Designing a minibinder against methylated-DNA–protein-cysteine methyltransferase

An arginine near the start of a helix marks this site on methylated-DNA–protein-cysteine methyltransferase, a DNA repair enzyme. Around it lie more basic side chains, small alanines and a few aromatic and polar residues. The binder is a helical minibinder of 91 residues.

Target sequence: MTTSTNTSSHTDPTTEPSGTIGLPVASAPVYSTIIDTEIGPVLLNSDGTHLTGLYLDVSEAIDARLHKTFGVDPTPADDLEIFERTKAQLGEYFAGERTRFDLPLAAKGTEFQRQVWQALTQIPYGSTAGYGELAEMLGRPGAARAVGAANGKNPISIIVPCHRVIGADGSMTGYAWGEANKRHLLTLENSL

Starting binder sequence: SEEEMLEKAREYLKENLDKYREKIEKIMEENGIDIDPEELLDMGFEEFADFLADKMYDFFKKKGKADEFDKAYNNGDVEKLKELLEEFLEA

Predicted complex (target, then binder):
């Protein structure tokens, strides 16, 4: 990851791994909206400034979990600037016109989870990475299973590209929204 | 399995809640979990278990046992994880 982008522009990096600083911690309030995409409706969350959630399932289970664990009930807010920016950039992404997202992100999660999610953002469009490779980047070479668990709990699908993580044997397992969605995204990105 | 690891940890904490209440509450407070510990063990444990694992890692890293913790988690070694959980909670 540190010198292995598709551009080959990186030399051996310094001793500062890019994945050790995690995504910022999301805080209250939680705003929500539902937008339509090429792969169906998705639920977005925000604190008003950062995108804090993108879920490919718009069921009440997501809101119930936030309430049950953190005592937070999302407030509908369809016209926030962050939601309009997210919708526009997702539209460009699905049209094949955008390969990187430019959105401020934050997430609820453990420090390790947020570090994994930050490391995911470094996997280039059109590339994939292994769980063990990510574990090594994070300075925890024995933690591939923990990385996989964190990857599966990614709160900001697509934009934090957990779909770009595959097994060492090329397996497509472990994607929270199913193998078909993972294959669709990887095919769009010409990574298969 | 991760499911087995979660259930074993949940059962242990439920059986010993009075003993470890203050430590559990501190972890909950530090991570913005705003429900009762009893309620947490009944309905919110999955997310708490992630924060608990993070605190355990930090604890064992300071003791030079980070690799031992990661190996137990990576291998799904439920009995070893229970031993490490006990050590963490007793400290």
């Amino acid at each position: 990851m540190t010198t292995s982008t598709n551009t080959s522009s990186h030399t051996d990096p310094t001793t500062e791994p890019s994945g050790t600083i995690g995504l910022p911690v999301a805080s209250a309030p939680v705003y929500s909206t539902i937008i339509d995409t090429e792969i169906g409706p998705v639920l977005l969350n925000s604190d008003g400034t950062h995108l804090t959630g993108l879920y490919l399932d718009v069921s009440e289970a997501i809101d119930a979990r936030l309430h049950k664990t953190f005592g937070v009930d999302p407030t509908p807010a369809d016209d926030l600037e962050i939601f309009e920016r997210t919708k526009a950039q997702l539209g460009e992404y699905f049209a094949g016109e955008r390969t990187r997202f430019d959105l401020p992100l934050a997430a609820k999660g453990t420090e390790f989870q947020r570090q994994v999610w930050q490391a995911l953002t470094q996997i280039p469009y059109g590339s994939t990475a292994g769980y063990g490779e990510l574990a090594e980047m994070l300075g925890r070479p024995g933690a591939a299973r923990a990385v996989g668990a964190a990857n599966g709990k990614n709160p900001i699908s697509i934009i934090v590209p957990c779909h770009r993580v595959i097994g060492a044997d090329g397996s497509m397992t472990g994607y929270a929204w199913g193998e078909a969605n993972k294959r669709h995204l990887l095919t769009l990105e010409n990574s298969l | 399995s991760e499911e087995e690891m979660l259930e074993k940890a949940r059962e242990y904490l439920k059986e010993n809640l009075d003993k470890y209440r203050e430590k559990i509450e501190k972890i909950m407070e530090e991570n913005g979990i705003d429900i009762d510990p009893e309620e947490l063990l009944d309905m919110g444990f999955e997310e708490f278990a992630d924060f608990l694992a993070d605190k355990m890692y930090d604890f064992f890293k300071k003791k030079g046992k980070a690799d031992e913790f990661d190996k137990a988690y990576n291998n799904g070694d439920v009995e070893k994880l229970k031993e490490l959980l006990e050590e963490f909670l007793e400290a």

Nothing here is measured: the structures are computed, and each change in binding reflects how a prediction rates the modelled interface.

At the start, the binder's second helix runs past the target's Arg65 to Phe70, Thr110 to Gln113, and Lys153. The end of that helix reaches the target's Arg140, and the third helix meets both Arg140 and the arginine that marks the site, Arg145. Each trial makes one or more mutations in the binder and is compared with the working design, the best one so far.

Trial 1. The variant with glycine in place of Ile33 and tryptophan in place of Tyr57 is set against the starting design, and its predicted binding is far worse. Ile33, in a loop, only grazes the target's Thr69, while Tyr57, on the second helix, lies against the target's Arg140. The variant cannot be placed reliably on the target, so its new contacts are unknown. Glycine may loosen the loop, or the larger ring may fit poorly beside the arginine. Neither mutation is kept.

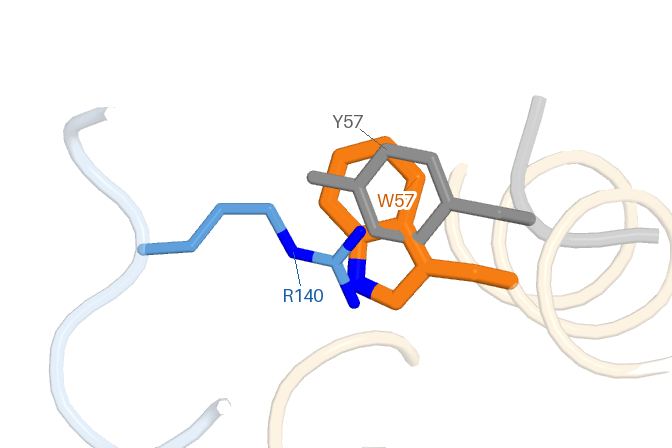
Tryptophan in place of Tyr57 beside the target's Arg140, with the old side chain gray, the new one orange and target residues blue, as in all the close-ups. The close-ups each come from a single predicted structure, whose polar contacts are dashed; the discussion ignores those that don't recur across predictions.

Trial 2. Tyrosine in place of Asn31 is predicted to be an affinity-reducing change. Asn31, on the first helix, makes only glancing contact with the target's Phe70. With tyrosine there the binding geometry becomes uncertain, and so faint an original contact does not explain why. The starting design stands.

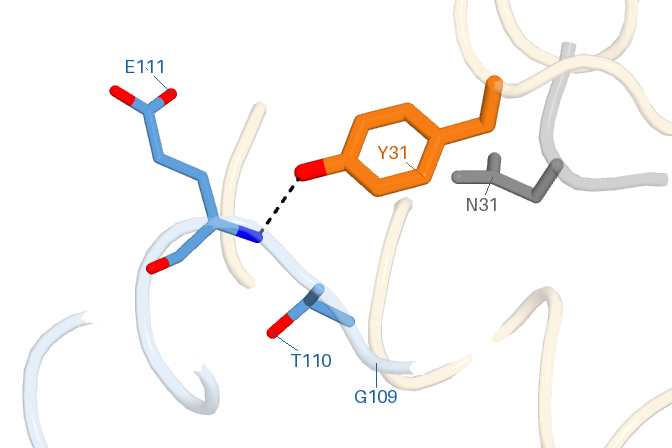
Tyrosine in place of Asn31, with the target's Gly109, Thr110 and Glu111.

Trial 3. Introducing alanine in place of Glu46 leaves the predicted affinity about unchanged. The glutamate, on the second helix, just brushes the target's Lys153, and alanine has no consistent contact with the target. Opposite charges can evidently be neighbors without contributing much. With no gain, the mutation is not adopted.

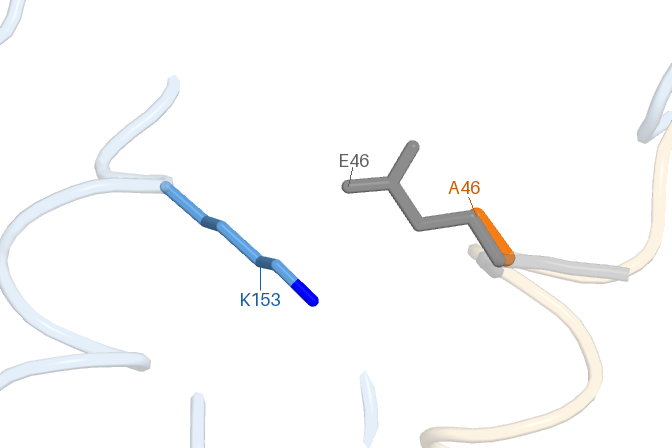
Alanine in place of Glu46, near the target's Lys153.

Trial 4. Phenylalanine in place of Tyr57 and histidine in place of Asn74 are assessed together, and the computed binding is much poorer. Phenylalanine retains the ring that lies against the target's Arg140 but lacks the hydroxyl. Asn74, on the third helix, rests against the target's Arg145 and hydrogen-bonds to its backbone, a bond that a bulkier ring may be unable to reproduce. No dependable complex emerges, the loss cannot be assigned to either mutation, and both are dropped.

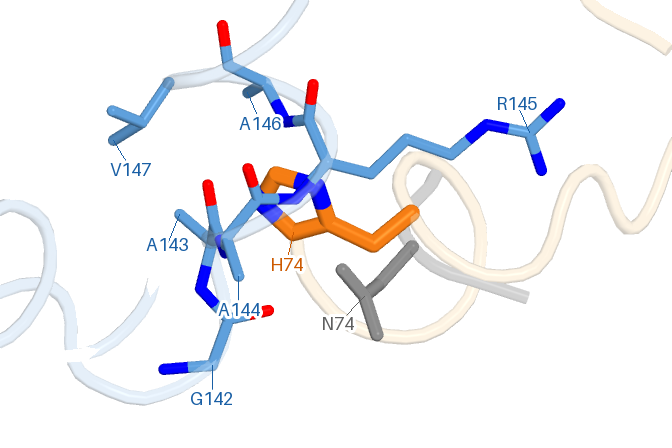
Histidine in place of Asn74, laid onto the earlier design's pose, with target residues Gly142 to Val147.

Trial 5. Tyrosine in place of Met43, phenylalanine in place of Tyr57 and tyrosine in place of Asn75 together make a strongly affinity-reducing change in the prediction. Met43, on the second helix, leans on the target's Lys68 and hydrogen-bonds to it through its own backbone. Asn75 hardly reaches the target's Arg145. The variant finds no convincing position and is discarded. Suspicion falls on position 57, altered in every large loss so far, though never on its own.

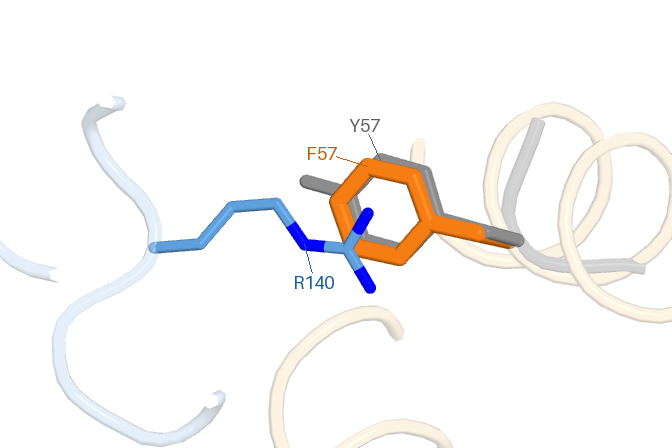
Phenylalanine in place of Tyr57, laid onto the earlier design's pose, beside the target's Arg140.

Trial 6. Introducing aspartate in place of Met43, glutamine in place of Asp50 and glycine in place of Asn74 sharply decreases the predicted affinity. Asp50, on the second helix, forms a salt bridge with the target's Lys153 and a hydrogen bond with its Gln113. Glutamine removes that charge, glycine removes the side chain that bonds to the target's Arg145 backbone, and aspartate takes away the nonpolar surface beside its Lys68. Any of these could explain why the complex is left ill-defined. None is kept.

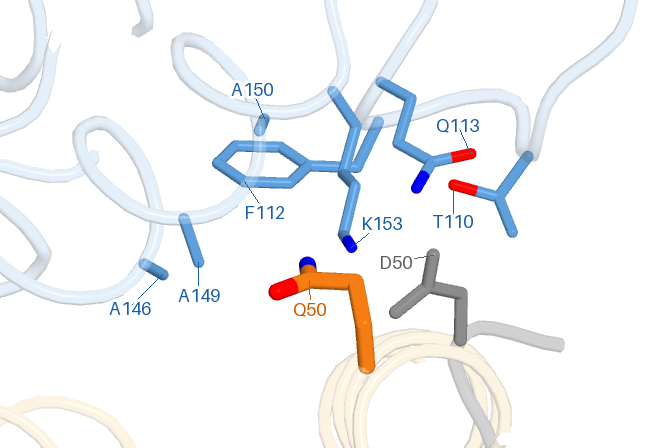
Glutamine in place of Asp50, among target residues including Thr110, Gln113 and Lys153.

Trial 7. The variant with histidine in place of Phe51 and tyrosine in place of Asn74 is compared with the working design, and its modelled binding is worse. Phe51, on the second helix, covers the target's Phe70, Gly109 and Thr110, whereas the more polar histidine reaches only Thr110. Tyr74 lies against the target's Ala144 and Arg145 and bonds to Arg145 through its own backbone, but the side-chain bond to the target's backbone is gone. The binder's Tyr73 also loses touch with Arg145. Either mutation could be responsible, and both are set aside.

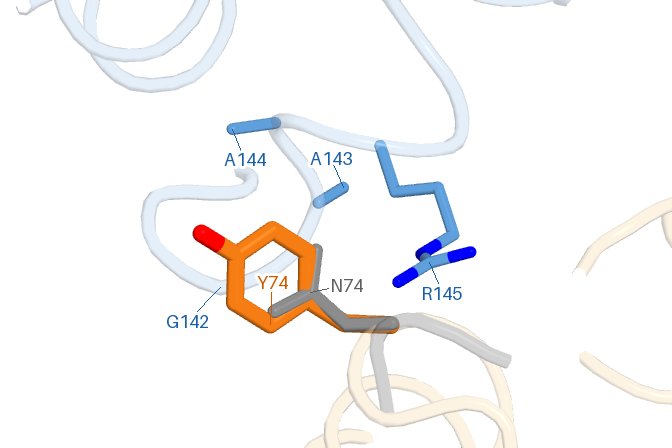
Tyrosine in place of Asn74, with the target's Gly142, Ala143, Ala144 and Arg145.

Trial 8. Leucine in place of Ile35, glutamine in place of Glu47 and proline in place of Phe51 are predicted, as a set, to reduce affinity. Ile35, in a loop, only skims the target's Lys68. Glu47, on the second helix, makes a salt bridge with the target's Arg65 and a hydrogen bond with its Thr69. Glutamine cannot form a salt bridge, and proline tends to disrupt a helix, so there are plausible causes but no trustworthy pose in which to check them. The working design is unchanged.

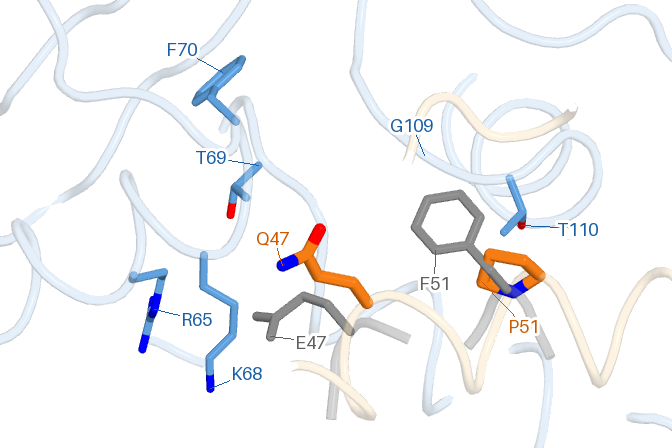
Proline in place of Phe51 and glutamine in place of Glu47, with target residues including Arg65, Thr69, Phe70 and Thr110.

Trial 9. Introducing methionine in place of Phe51 increases the predicted affinity. Methionine keeps the contacts with the target's Phe70 and Thr110 and gives up the one with Gly109, so the contacts alone do not explain the gain. A flexible nonpolar chain may settle into this patch more easily than a rigid ring. This variant becomes the working design.

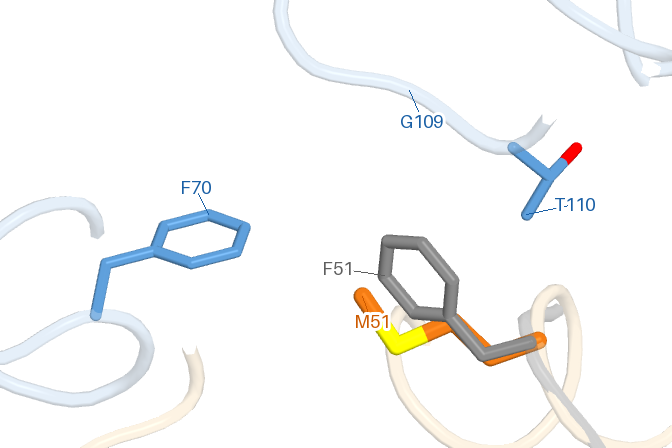
Methionine in place of Phe51, with the target's Phe70, Gly109 and Thr110.

Trial 10. The variant with aspartate in place of Asn74 and leucine in place of Gly76 is weighed against the working design, and its predicted binding is better. Asp74 preserves the hydrogen bonds with the target's Arg145, adds one to the backbone of Ala144 and touches Gly142. Those backbone groups begin a target helix, where exposed amides and a partial positive charge generally suit a carboxylate. Leu76, in a loop, lies along Arg145, which glycine scarcely reaches. Elsewhere the binder's Asp70 gains contact with the target's Ala143, while its Ile33, Met43 and Glu47 lose packing against the target's Phe70, Lys68 and Arg65, respectively. Both mutations are carried forward, and the credit cannot be divided.

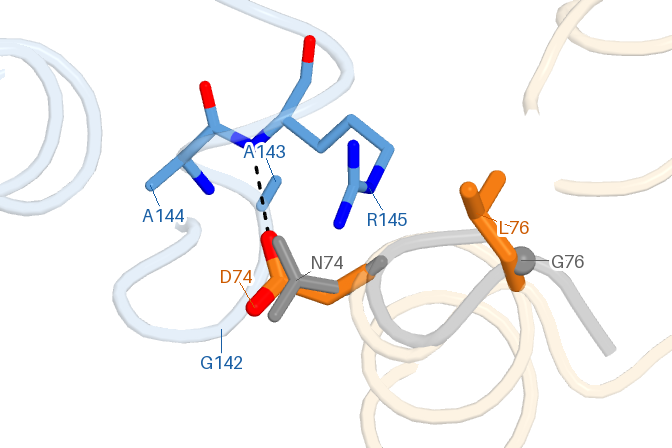
Aspartate in place of Asn74 and leucine in place of Gly76, with target residues Gly142 to Arg145.

Trial 11. Alanine in place of Glu2, glutamine in place of Asp50 and tyrosine in place of Phe69 amount to a large affinity-reducing change in the model. Positions 2 and 69 make at most marginal contact before or after. Gln50, however, loses both the salt bridge to the target's Lys153 and the hydrogen bond to its Gln113. The binder shifts, and its Asp54 no longer bonds to the backbone of the target's Glu111. Position 50 is the likeliest cause, consistent with trial 6, although neither trial isolates it. The variant is dropped.

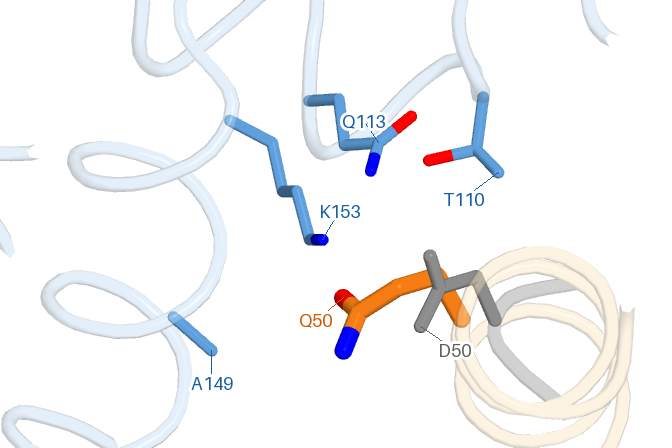
Glutamine in place of Asp50, with the target's Thr110, Gln113, Ala149 and Lys153.

Trial 12. Introducing glutamate in place of Asp70 greatly decreases the predicted affinity. Asp70, on the third helix, forms a salt bridge with the target's Arg140 while sitting close against its Gly142 and Ala143. Glutamate has the same charge and is just one methylene longer, yet the variant has no well-defined placement. The inference is that this spot demands the right reach as well as the right charge. Asp70 stays.

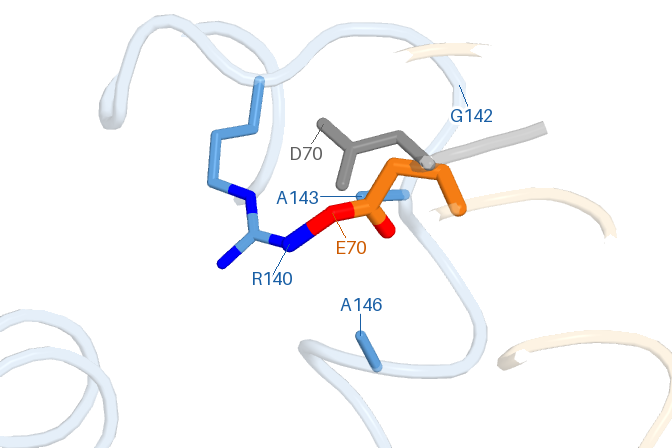
Glutamate in place of Asp70, with the target's Arg140, Gly142, Ala143 and Ala146.

Trial 13. The variant with aspartate in place of Glu2, tyrosine in place of Asn31 and glutamate in place of Asp54 is judged against the working design, and its computed binding is better. On the first helix, Asp2 forms a salt bridge with the target's Arg145, where Glu2 only grazes Ala149, and Tyr31 gains contact with the target's Thr110. On the second helix, Glu54 gives up a hydrogen bond to Thr110 but keeps those to the backbone of the target's Glu111 and Phe112. It also rests against Glu111, despite their like charges. The binder's Asp58 is no longer close to that glutamate, its Ile33 settles onto the target's Thr69 and Phe70, and the backbone of its Glu46 bonds to the target's Lys153. All three mutations are carried forward. Tyr31 alone is unfavorable in trial 2, so it either depends on its new context or is outweighed by its companions.

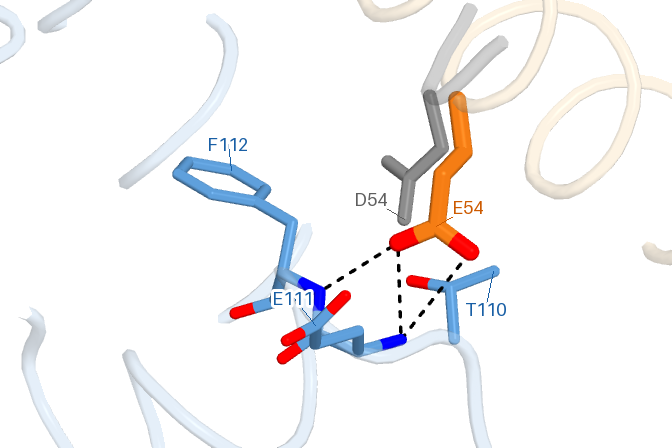
Glutamate in place of Asp54, with the target's Thr110, Glu111 and Phe112.

Trial 14. Glutamine in place of Tyr31, proline in place of Tyr57 and tryptophan in place of Asp74 are predicted to be strongly affinity-reducing in combination. They remove the rings beside the target's Thr110 and Arg140, put a proline in the second helix, and replace the small carboxylate at the target's Ala144 and Arg145 with a bulky indole. The complex becomes too uncertain to tell which matters most, and none is kept.

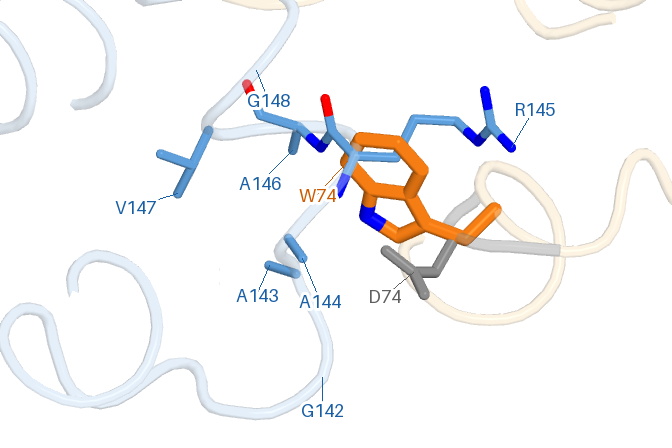
Tryptophan in place of Asp74, laid onto the earlier design's pose, with target residues Gly142 to Gly148.

Trial 15. Introducing aspartate in place of Tyr57 lowers the predicted affinity by a wide margin. An acid might seem a natural partner for the target's Arg140, but no reliable pose results. The arginine already pairs with the binder's Asp70, and what Tyr57 probably supplies is a broad surface for it to lie against. The variants carrying phenylalanine or tryptophan also fare badly, so a ring alone may not suffice, though they include other mutations. Tyr57 stays.

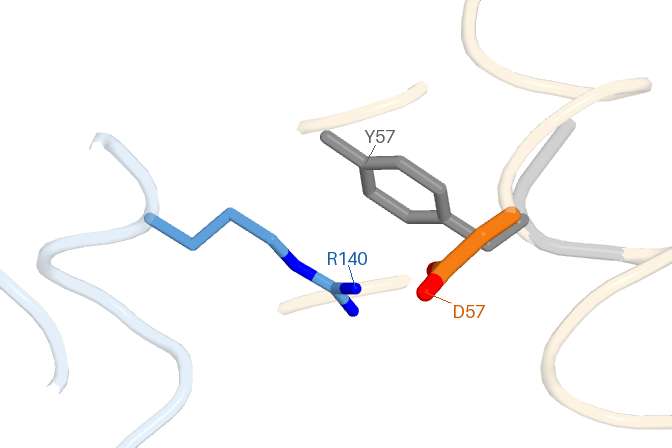
Aspartate in place of Tyr57, laid onto the earlier design's pose, beside the target's Arg140.

Trial 16. The variant with lysine in place of Asp2, methionine in place of Ile35 and lysine in place of Tyr73 is compared with the working design, and its predicted binding is far worse. Asp2 pairs with the target's Arg145, and Tyr73, on the third helix, lies over Arg145 and Ala146. Ile35 is only lightly in touch with the target's Lys68 and Thr69. Placing lysines beside an arginine suggests repulsion, but the variant has no credible placement to confirm it. It is discarded.

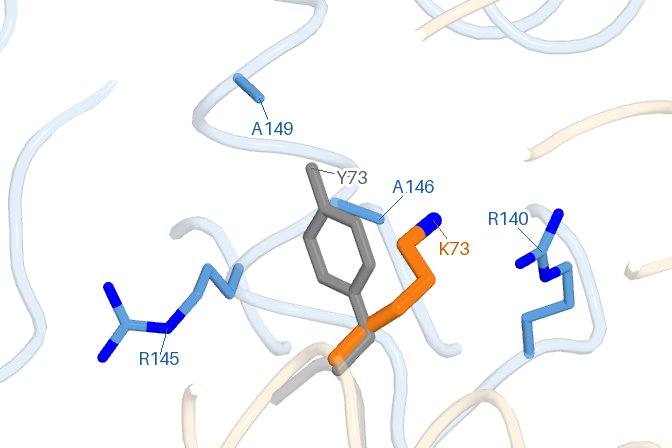
Lysine in place of Tyr73, laid onto the earlier design's pose, with the target's Arg140, Arg145, Ala146 and Ala149.

The best design overall is the one from trial 13. It differs from the start by Asp2, Tyr31, Met51, Glu54, Asp74 and Leu76. Its predicted binding is far better than the starting design's, and its interface is modelled with confidence.

Final binder sequence: SDEEMLEKAREYLKENLDKYREKIEKIMEEYGIDIDPEELLDMGFEEFADMLAEKMYDFFKKKGKADEFDKAYDNLDVEKLKELLEEFLEA

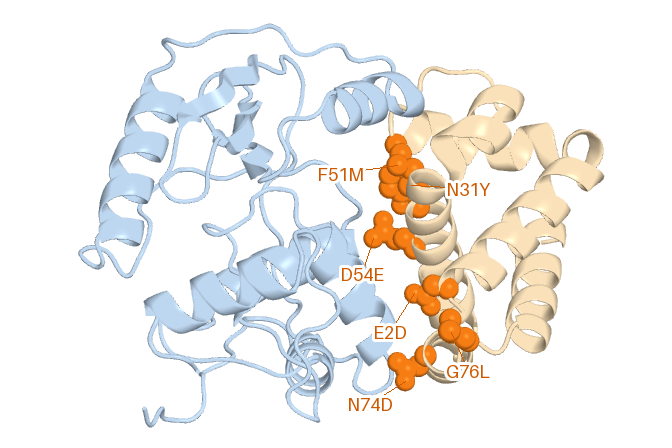
The whole final complex, with the target pale blue, the binder pale orange and the side chains that differ from the start as orange spheres.

For this target, the predictions favor acidic binder side chains matched to its basic ones: Asp2 with Arg145, Glu47 with Arg65, Asp50 with Lys153 and Asp70 with Arg140. They also favor carboxylates that meet the target's backbone, with Glu54 at Glu111 and Phe112, and Asp74 at Ala144 and Arg145. Aromatic and nonpolar binder residues complete the interface: Tyr57 against Arg140, Tyr73 and Leu76 against Arg145, Met43 against Lys68, and Met51 and Ile33 against Phe70. Single mutations give the firmest support, and they favor tyrosine over aspartate at 57, the shorter acid at 70 and methionine over phenylalanine at 51, while the side chain at 46 appears dispensable. On the weaker evidence of combined mutations, the predictions argue against neutralizing the binder's Glu47 or Asp50, putting a ring or glycine at 74, placing proline in the second helix, and bringing positive charge near the target's Arg145.